User: How can a nanobody grip a mostly helical patch where small hydrophobic side chains lie among charged and polar ones? My target is a bacterial ABC transporter.

Target sequence: MPATPVLRVHRLTKTYASGSRTLTVLRDVSFAVAEGETCAIVGPSGSGKTTLLGLCAGLDDPTEGTVELCGIDLGPLSEDARAEVRNRYVGFVFQTFQLIPTLTALENVMVPAELRGETGVLDHARALLEQVGLGDRLDHYPAQLSGGEQQRVALARAFINRPTILFADEPTGNLDDETGTAIERLIFDLNRAAGTTLVIVTHDLDLARRTGRIIRLKGGRVVSDEPTAVSGAVQDEPVEEGPVEERSVAS

Starting nanobody: EVQLLESGGGEVQPGGSLRLSCAASGFTISLYVMSWYRQAPGKQREWVSTILFNGITKYAESVKGRFTISRDNAKNTLYLQMSSLRAEDTAVYYCARGKILGGDFENPGSYDVWGQGTLVTVKP

Folding the sequences together gives this model.
């Protein structure tokens, strides 16, 4: 049974003014992403996929339409309230890592939780960094880390607040093929272990095919939205043999 | 040091109930994937149930609807509530802490810390 979607996008349109002209980047985009689902948004350069992700994450406002995150309509919120929703429910991974260069790996991971005033953050950040393979790098600054190591820090940071949804914007775009493959594996390992919803924006179709669903953008419009053949069609192992937890609302 | 200590095993009649506990020390259980496994006499260790970081639970088909995994973060303790017990549920039950990298919940190699086990016997 489909649960309440973690992300609902309804008739989303984004237009920018440029002198006497307008540029419409997204046109009437609608879709919903279920709890625990993995989804890729693909399309050519200029298709609007990065703009769409920013709107879905509450980083910008649409011209028309609505975004709901975890049942919360972002449109009527103040900027402070929107920031609280992002900090509580959203993890974000950027192509350019976005680490604070004057903070260690451990400190970078702690920042989103410190903004919430939580205690016990140090133990959580350490555990995440150990679990992403950086247990011996906790006190390193970004300048001392490879790109792959920086992205592992960014992934740990994205999970510190136990987000409901992770948005990843071209997460391997700045990495060589071997390092990129390792980071892709880590993203899916973390998604599986955390039970989060995952939305990846990428031009890399091999990465997109590892998600359960592919939404294709072209010219700011959804041109297809289909399950990936592997995600739900054939049991390559007995799905019903393994204990698949259903939400027990009906119990 | 990291430890898992199971308790709550014992003898029970068919159809009965038991609650197993797994006290964790040296780490915070809510930060890890946590699982129960069991090993019946003469058989391989088999996966029973898993709880993910976000609290989503998974169950082996043989126990679904009868067993419930849960955790109490304040007590740093994992639980397995077993009901409608059957003779085939007789086993030593193990608590395990999962690894993220390269892990598969049903693969024992995905776990880096194990308890010593607690015996559950369902009388014939």
């Amino acid at each position: 049974m489909p649960a309440t979607p973690v992300l609902r996008v309804h008739r989303l349109t984004k237009t920018y003014a440029s002198g006497s002209r307008t540029l419409t980047v997204l046109r009437d985009v609608s879709f919903a992403v279920a709890e625990g689902e993995t989804c890729a948004i693909v399309g050519p350069s200029g298709s609007g996929k990065t703009t769409l992700l920013g709107l879905c994450a509450g980083l910008d406002d649409p011209t028309e339409g609505t975004v709901e995150l975890c049942g919360i309509d972002l449109g009527p919120l103040s900027e402070d309230a929107r920031a609280e929703v992002r900090n509580r429910y959203v993890g974000f991974v950027f192509q350019t890592f976005q680490l604070i260069p004057t903070l260690t790996a451990l400190e970078n991971v702690m920042v989103p939780a410190e903004l919430r005033g939580e205690t016990g953050v140090l133990d959580h950040a350490r555990a995440l960094l150990e679990q992403v393979g950086l247990g011996d790098r906790l006190d390193h600054y970004p300048a001392q880390l490879s790109g792959g190591e920086q992205q592992r820090v960014a992934l740990a940071r994205a999970f510190i607040n136990r987000p409901t949804i992770l948005f990843a914007d071209e997460p391997t775009g700045n990495l060589d093929d071997e390092t990129g493959t390792a980071i892709e594996r880590l993203i899916f390992d973390l998604n599986r272990a955390a039970g989060t919803t995952l939305v990846i924006v990428t031009h890399d179709l091999d990465l997109a095919r590892r998600t359960g669903r592919i939404i294709r953008l072209k010219g700011g419009r959804v041109v297809s939205d289909e399950p990936t053949a592997v995600s739900g069609a054939v049991q390559d192992e007995p799905v019903e043999e393994g204990p698949v937890e259903e939400r027990s609302v009906a119990s | 040091e990291v430890q898992l200590l199971e308790s709550g095993g014992g003898e029970v009649q068919p159809g009965g109930s038991l609650r197993l506990s797994c006290a964790a020390s040296g780490f915070t259980i809510s930060l890890y994937v946590m699982s129960w496994y069991r090993q019946a006499p003469g058989k391989q260790r088999e996966w029973v149930s898993t709880i993910l970081f976000n609290g989503i639970t998974k169950y082996a088909e043989s126990v679904k609807g009868r067993f419930t995994i849960s955790r109490d973060n304040a007590k740093n303790t994992l639980y397995l509530q077993m009901s409608s017990l059957r003779a085939e549920d007789t086993a030593v039950y193990y608590c395990a802490r999962g690894k993220i990298l390269g892990g598969d919940f049903e693969n024992p190699g995905s776990y880096d810390v194990w308890g010593q086990g607690t015996l559950v016997t369902v009388k014939p």

Advisor: It has to cover the nonpolar surface without stranding the polar groups, which need partners once water is displaced. Every structure and binding outcome here is computed, not measured.

User: What does Y32E do in the binder's CDR1?

Advisor: Y32 rests against target A127 and Q131. The mutant is predicted to bind far more weakly than the start, which remains the running best. No reliable pose emerges; glutamate probably cannot replace the ring's broad packing surface.

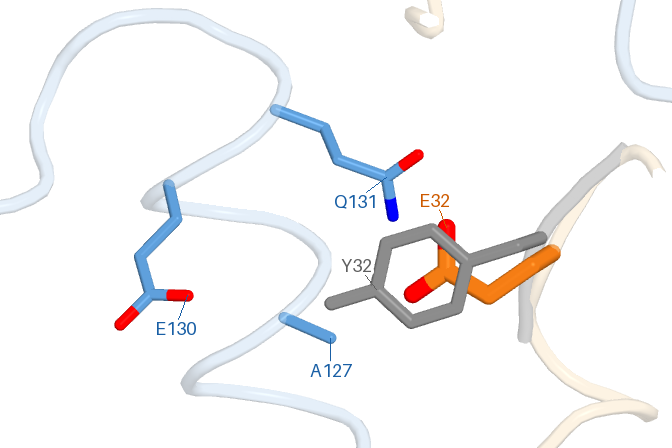
Y32E beside target A127, E130 and Q131, with the old side chain gray, the new one orange and target residues blue. Dashes in these pictures mark polar contacts in a single prediction; the text counts only contacts that most of the models share.

User: And L31R next door?

Advisor: L31 touches target H124 and A127, and its backbone hydrogen-bonds to Q131. Predicted affinity is far lower, so leucine stays. The complex cannot be placed with confidence, perhaps because a charge is costly to bury here.

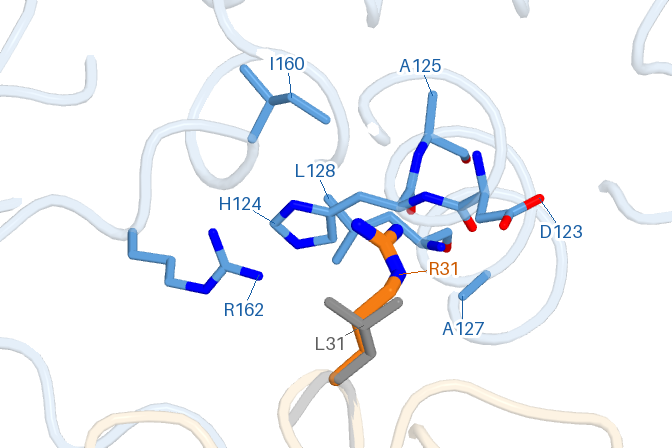
L31R overlaid on the earlier pose, near target H124, A127 and R162.

User: What about F53L in CDR2?

Advisor: F53 covers target A193 and A194 and shares a backbone hydrogen bond with A193. This mutant is expected to be a far stronger binder and becomes the running best. Leucine keeps those contacts, while binder I100 now reaches A193 too. A smaller hydrophobe may let the loops settle closer to the alanines.

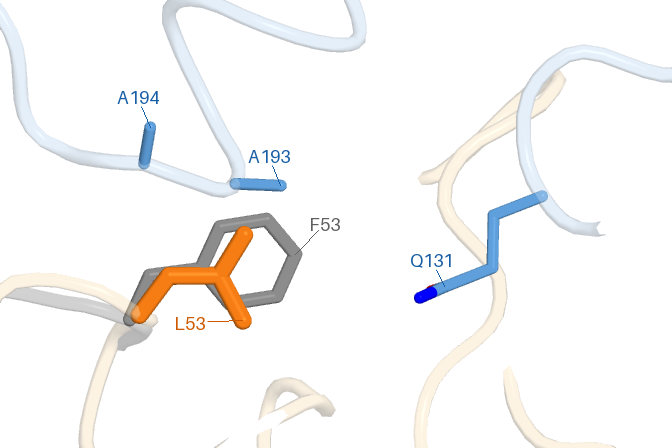
F53L with target Q131, A193 and A194.

User: How does S30W in CDR1 compare?

Advisor: S30 only grazes target R162. The edit is predicted to be damaging and is dropped. Tryptophan also just brushes R162, so the contacts do not explain the loss.

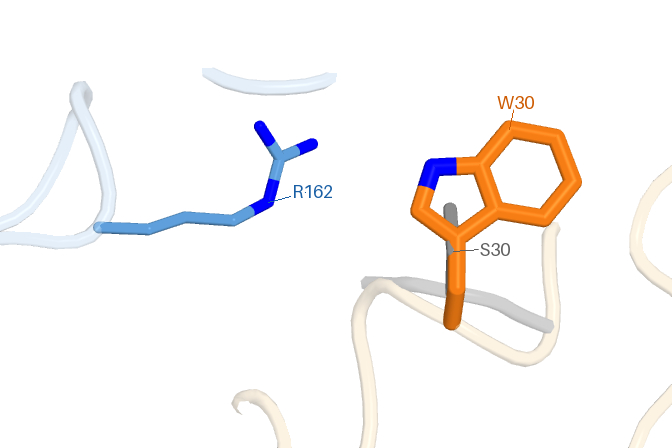
S30W beside target R162.

User: What happens with Y32Q?

Advisor: In the running best, Y32 leans on target Q131. Glutamine is predicted to be highly damaging, so tyrosine stays. No dependable pose results. Since a neutral replacement suffers as glutamate does, losing the ring is the likelier problem than gaining a charge.

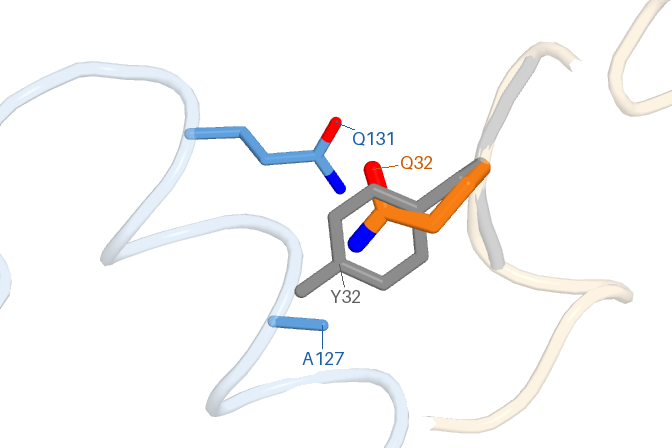
Y32Q overlaid on the earlier pose, with target A127 and Q131.

User: And N54R/D104Y/F105R together?

Advisor: N54 in CDR2 contacts target A194 and G195 and hydrogen-bonds to their backbone. In CDR3, D104 has no steady partner, while F105 lies against target R192 and A193. The mutant is expected to be a much weaker binder and is set aside. Its pose is uncertain. Lost hydrogen bonds or a positive charge near R192 could contribute, but the edits cannot be separated.

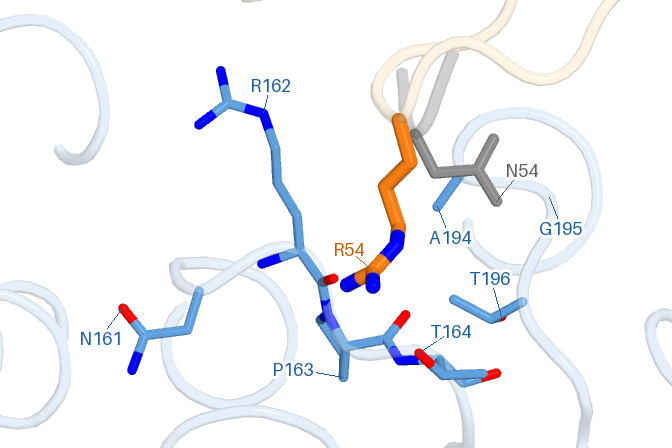
N54R overlaid on the earlier pose, near target R162, A194 and G195.

User: What about V33W/N54F/I100Y, one edit in each loop?

Advisor: V33 touches target A193, N54 bonds to the target backbone, and I100 spans target Q131, D189, L190 and A193. Predicted affinity is much lower, and the running best stands. No convincing pose forms; three aromatics may crowd a close-fitting surface, and phenylalanine lacks asparagine's hydrogen-bonding amide.

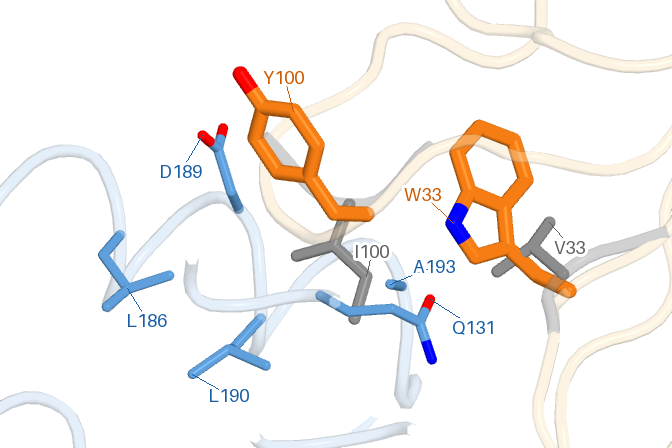
I100Y and V33W overlaid on the earlier pose, with target Q131, D189, L190 and A193.

User: How about L53Y/N54T/I100N?

Advisor: L53 and N54 hold the target from A193 to G195, and I100 bridges target Q131 and the helix bearing L190. The combination is predicted to bind far more weakly and is not kept. With no trustworthy pose, the cause is unclear, though it returns a ring to binder position 53 and makes a hydrophobic contact polar at 100.

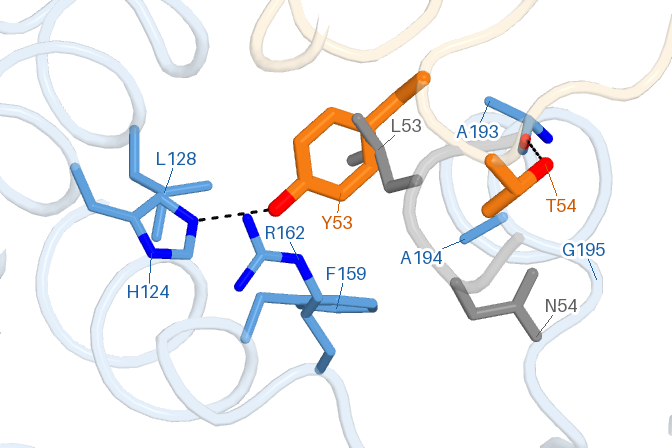
L53Y and N54T with target R162, A193, A194 and G195.

User: What does L31Y do?

Advisor: L31 still sits on target H124 and A127, its backbone bonded to Q131. The edit is predicted to be highly advantageous and joins the running best. Tyrosine keeps these contacts and adds target D123. Elsewhere, binder L101 gains target V132, while I100 loses A193. The ring probably covers more of the helix without bringing arginine's charge.

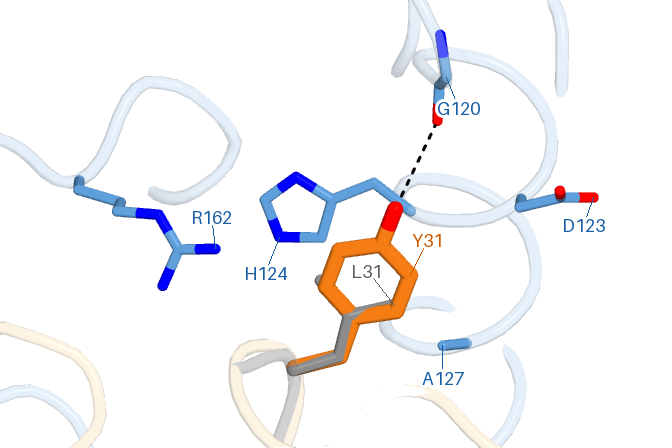
L31Y with target G120, D123, H124 and A127.

User: And I56S/G98Y/L101I?

Advisor: I56 in CDR2 touches target G195; in CDR3, G98 skims target Q131 and L101 meets V132. Predicted affinity is higher, so all three edits carry forward. S56 has no steady contact, Y98 lightly brushes target Q131, R192 and A193, and I101 keeps V132. Target A193 regains binder I100 but loses its packing with L52 and F105. The gain may come from repacking, with no single edit identifiable as its source.

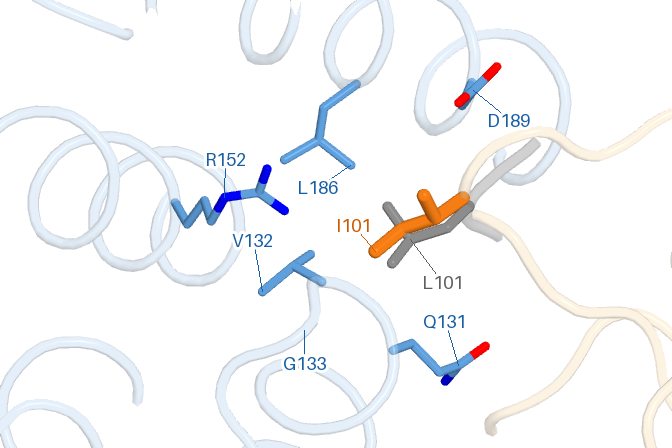
L101I with target Q131, V132 and L186.

User: What comes of I100L/I101L/G103A in CDR3?

Advisor: I100 contacts target Q131, D189, L190 and A193, I101 touches V132, and the G103 backbone bonds to R192. The mutant is predicted to bind much more weakly and is discarded. L100 trades target A193 for L186, while L101 moves to R185 and L186, its backbone bonding to R185 and D189. A103 keeps its bond, but binder G102 loses its own to target D189. Even conservative edits seem able to disturb this loop's fit.

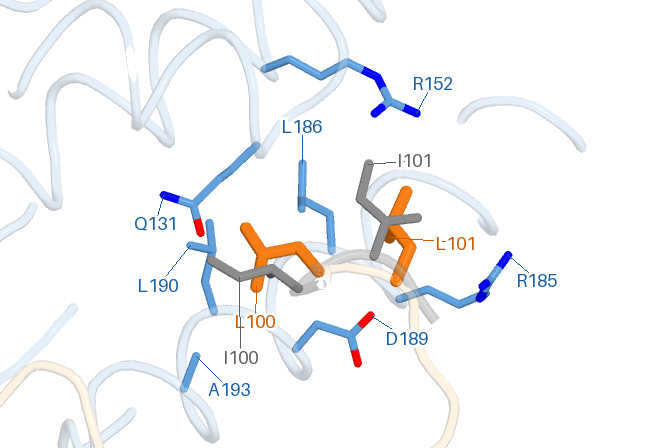
I100L and I101L with target Q131, R185, L186 and D189.

User: What about L53V?

Advisor: L53 lies over target A193 and A194. The valine mutant is expected to be a weaker binder, so leucine remains. The backbone bond to A193 survives, but packing on both alanines goes. Valine is probably too short, whereas phenylalanine may be too bulky.

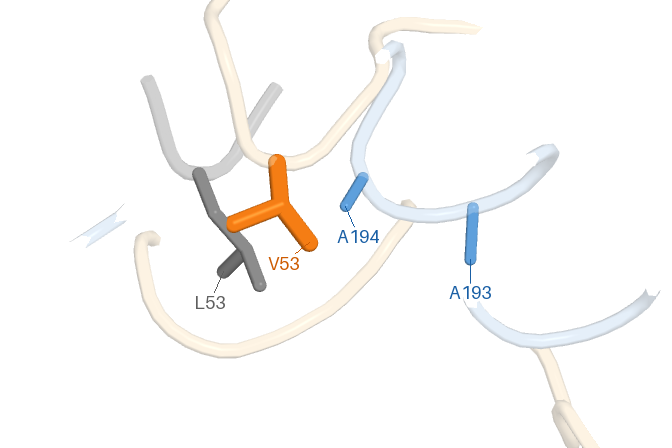
L53V beside target A193 and A194.

User: And Y31L/L52W/G103W?

Advisor: Y31 covers target D123, H124 and A127, and bonds to Q131 and now the G120 backbone. L52 grazes target R192, A193 and G195, and G103 bonds to R192. These edits are predicted to be severely damaging, and none is kept. The pose is unresolved. Reversing L31Y likely hurts, and the tryptophans may add crowding.

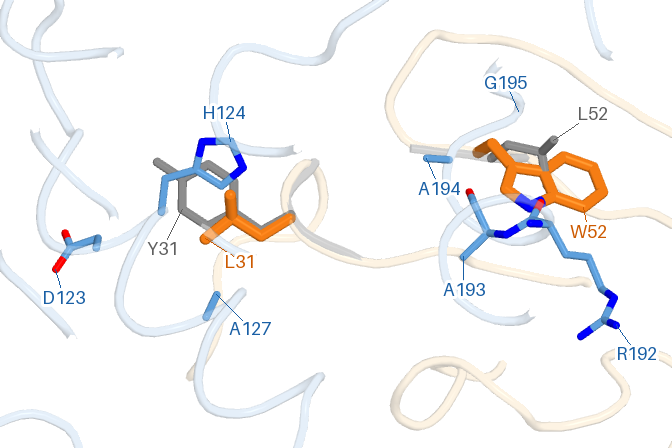
Y31L and L52W overlaid on the earlier pose, with target H124, A127, R192 and A193.

User: How does L52F/I101W/G103R fare?

Advisor: L52 makes only glancing contacts, I101 rests on target V132, and G103 bonds to target R192. Predicted affinity is far lower, leaving the running best unchanged. F52 meets target R192 and A193, and W101 spreads over L128, Q131, V132, L186 and L190, hydrogen-bonding to Q131. But the pose shifts, and R103 merely brushes target D189. Binder V33 loses A193, I100 loses Q131, and N54 loses its G195 bond. The new packing apparently cannot repay what is displaced.

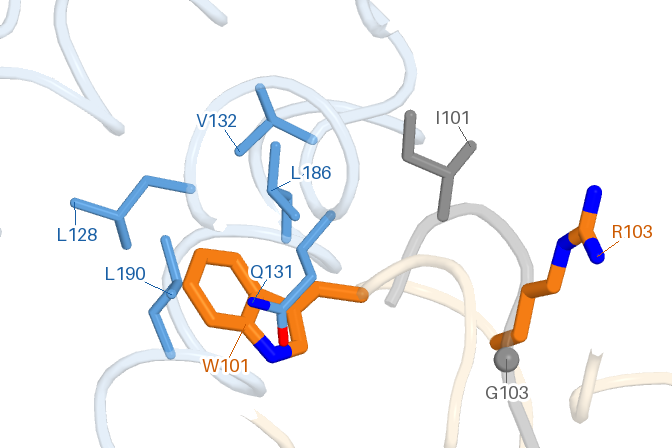
I101W and G103R with target Q131, V132 and L186, the old binder overlaid on the new pose.

User: What about Y32W?

Advisor: Y32 contacts target A127 and Q131. Tryptophan is predicted to be tolerated, with essentially no change, so tyrosine stays. W32 keeps both contacts and adds target E130, suggesting that either aromatic face suffices.

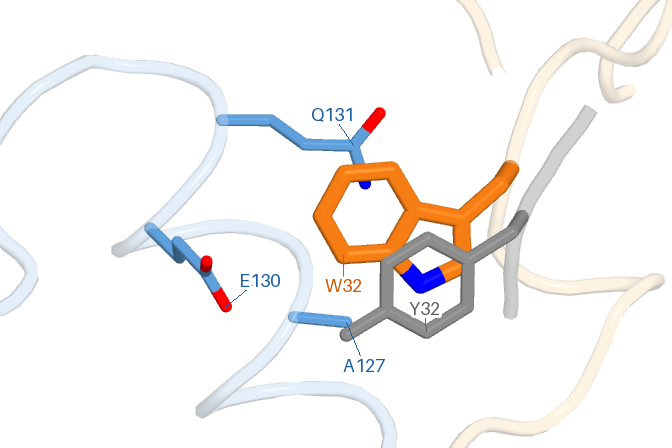
Y32W with target A127, E130 and Q131.

User: And Y31N/Y32N/I101N?

Advisor: The tyrosines cover the target helix from D123 to Q131, and I101 touches target V132. This mutant is expected to be a far weaker binder and is not adopted. N31 keeps target H124 and the Q131 bond and adds a bond to R162, but N32 and N101 scarcely reach the target. Binder N54 gains a backbone bond to A194, while G102 loses its bond to D189. The added hydrogen bonds probably cannot replace the lost packing.

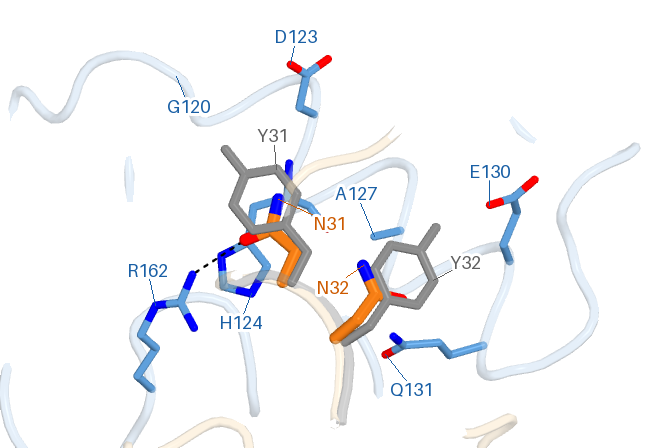
Y31N and Y32N with target H124, A127, Q131 and R162.

User: Which design is best overall, and what does this target want?

Advisor: The best carries L31Y/F53L/I56S/G98Y/L101I. It is predicted to bind far more tightly than the start, with a confidently modelled interface.

Final sequence: EVQLLESGGGEVQPGGSLRLSCAASGFTISYYVMSWYRQAPGKQREWVSTILLNGSTKYAESVKGRFTISRDNAKNTLYLQMSSLRAEDTAVYYCARYKIIGGDFENPGSYDVWGQGTLVTVKP

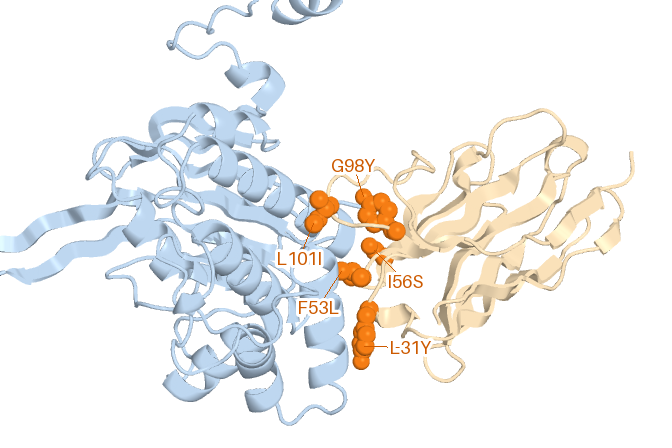
The final complex, with the target pale blue, the binder pale orange and side chains that differ from the start as orange spheres.

The predictions favor aromatics in CDR1 against the target helix from D123 to Q131: tyrosine at 31, and tyrosine or tryptophan at 32. Around target A193 to G195, they favor leucine at binder position 53, accompanied by compact V33 and hydrogen-bonding N54. In CDR3, the preferred design packs with I100, I101 and F105, while the G102 and G103 backbones bond to target D189 and R192. Support for V33, N54 and CDR3 is less direct, resting on contacts and combined edits.

The predictions disfavor arginine at binder position 31, glutamate or glutamine at 32, tryptophan at 30, and phenylalanine or valine at 53. They also argue against combinations that put bulky or polar side chains into the closely fitted parts of CDR3, even when these create new contacts.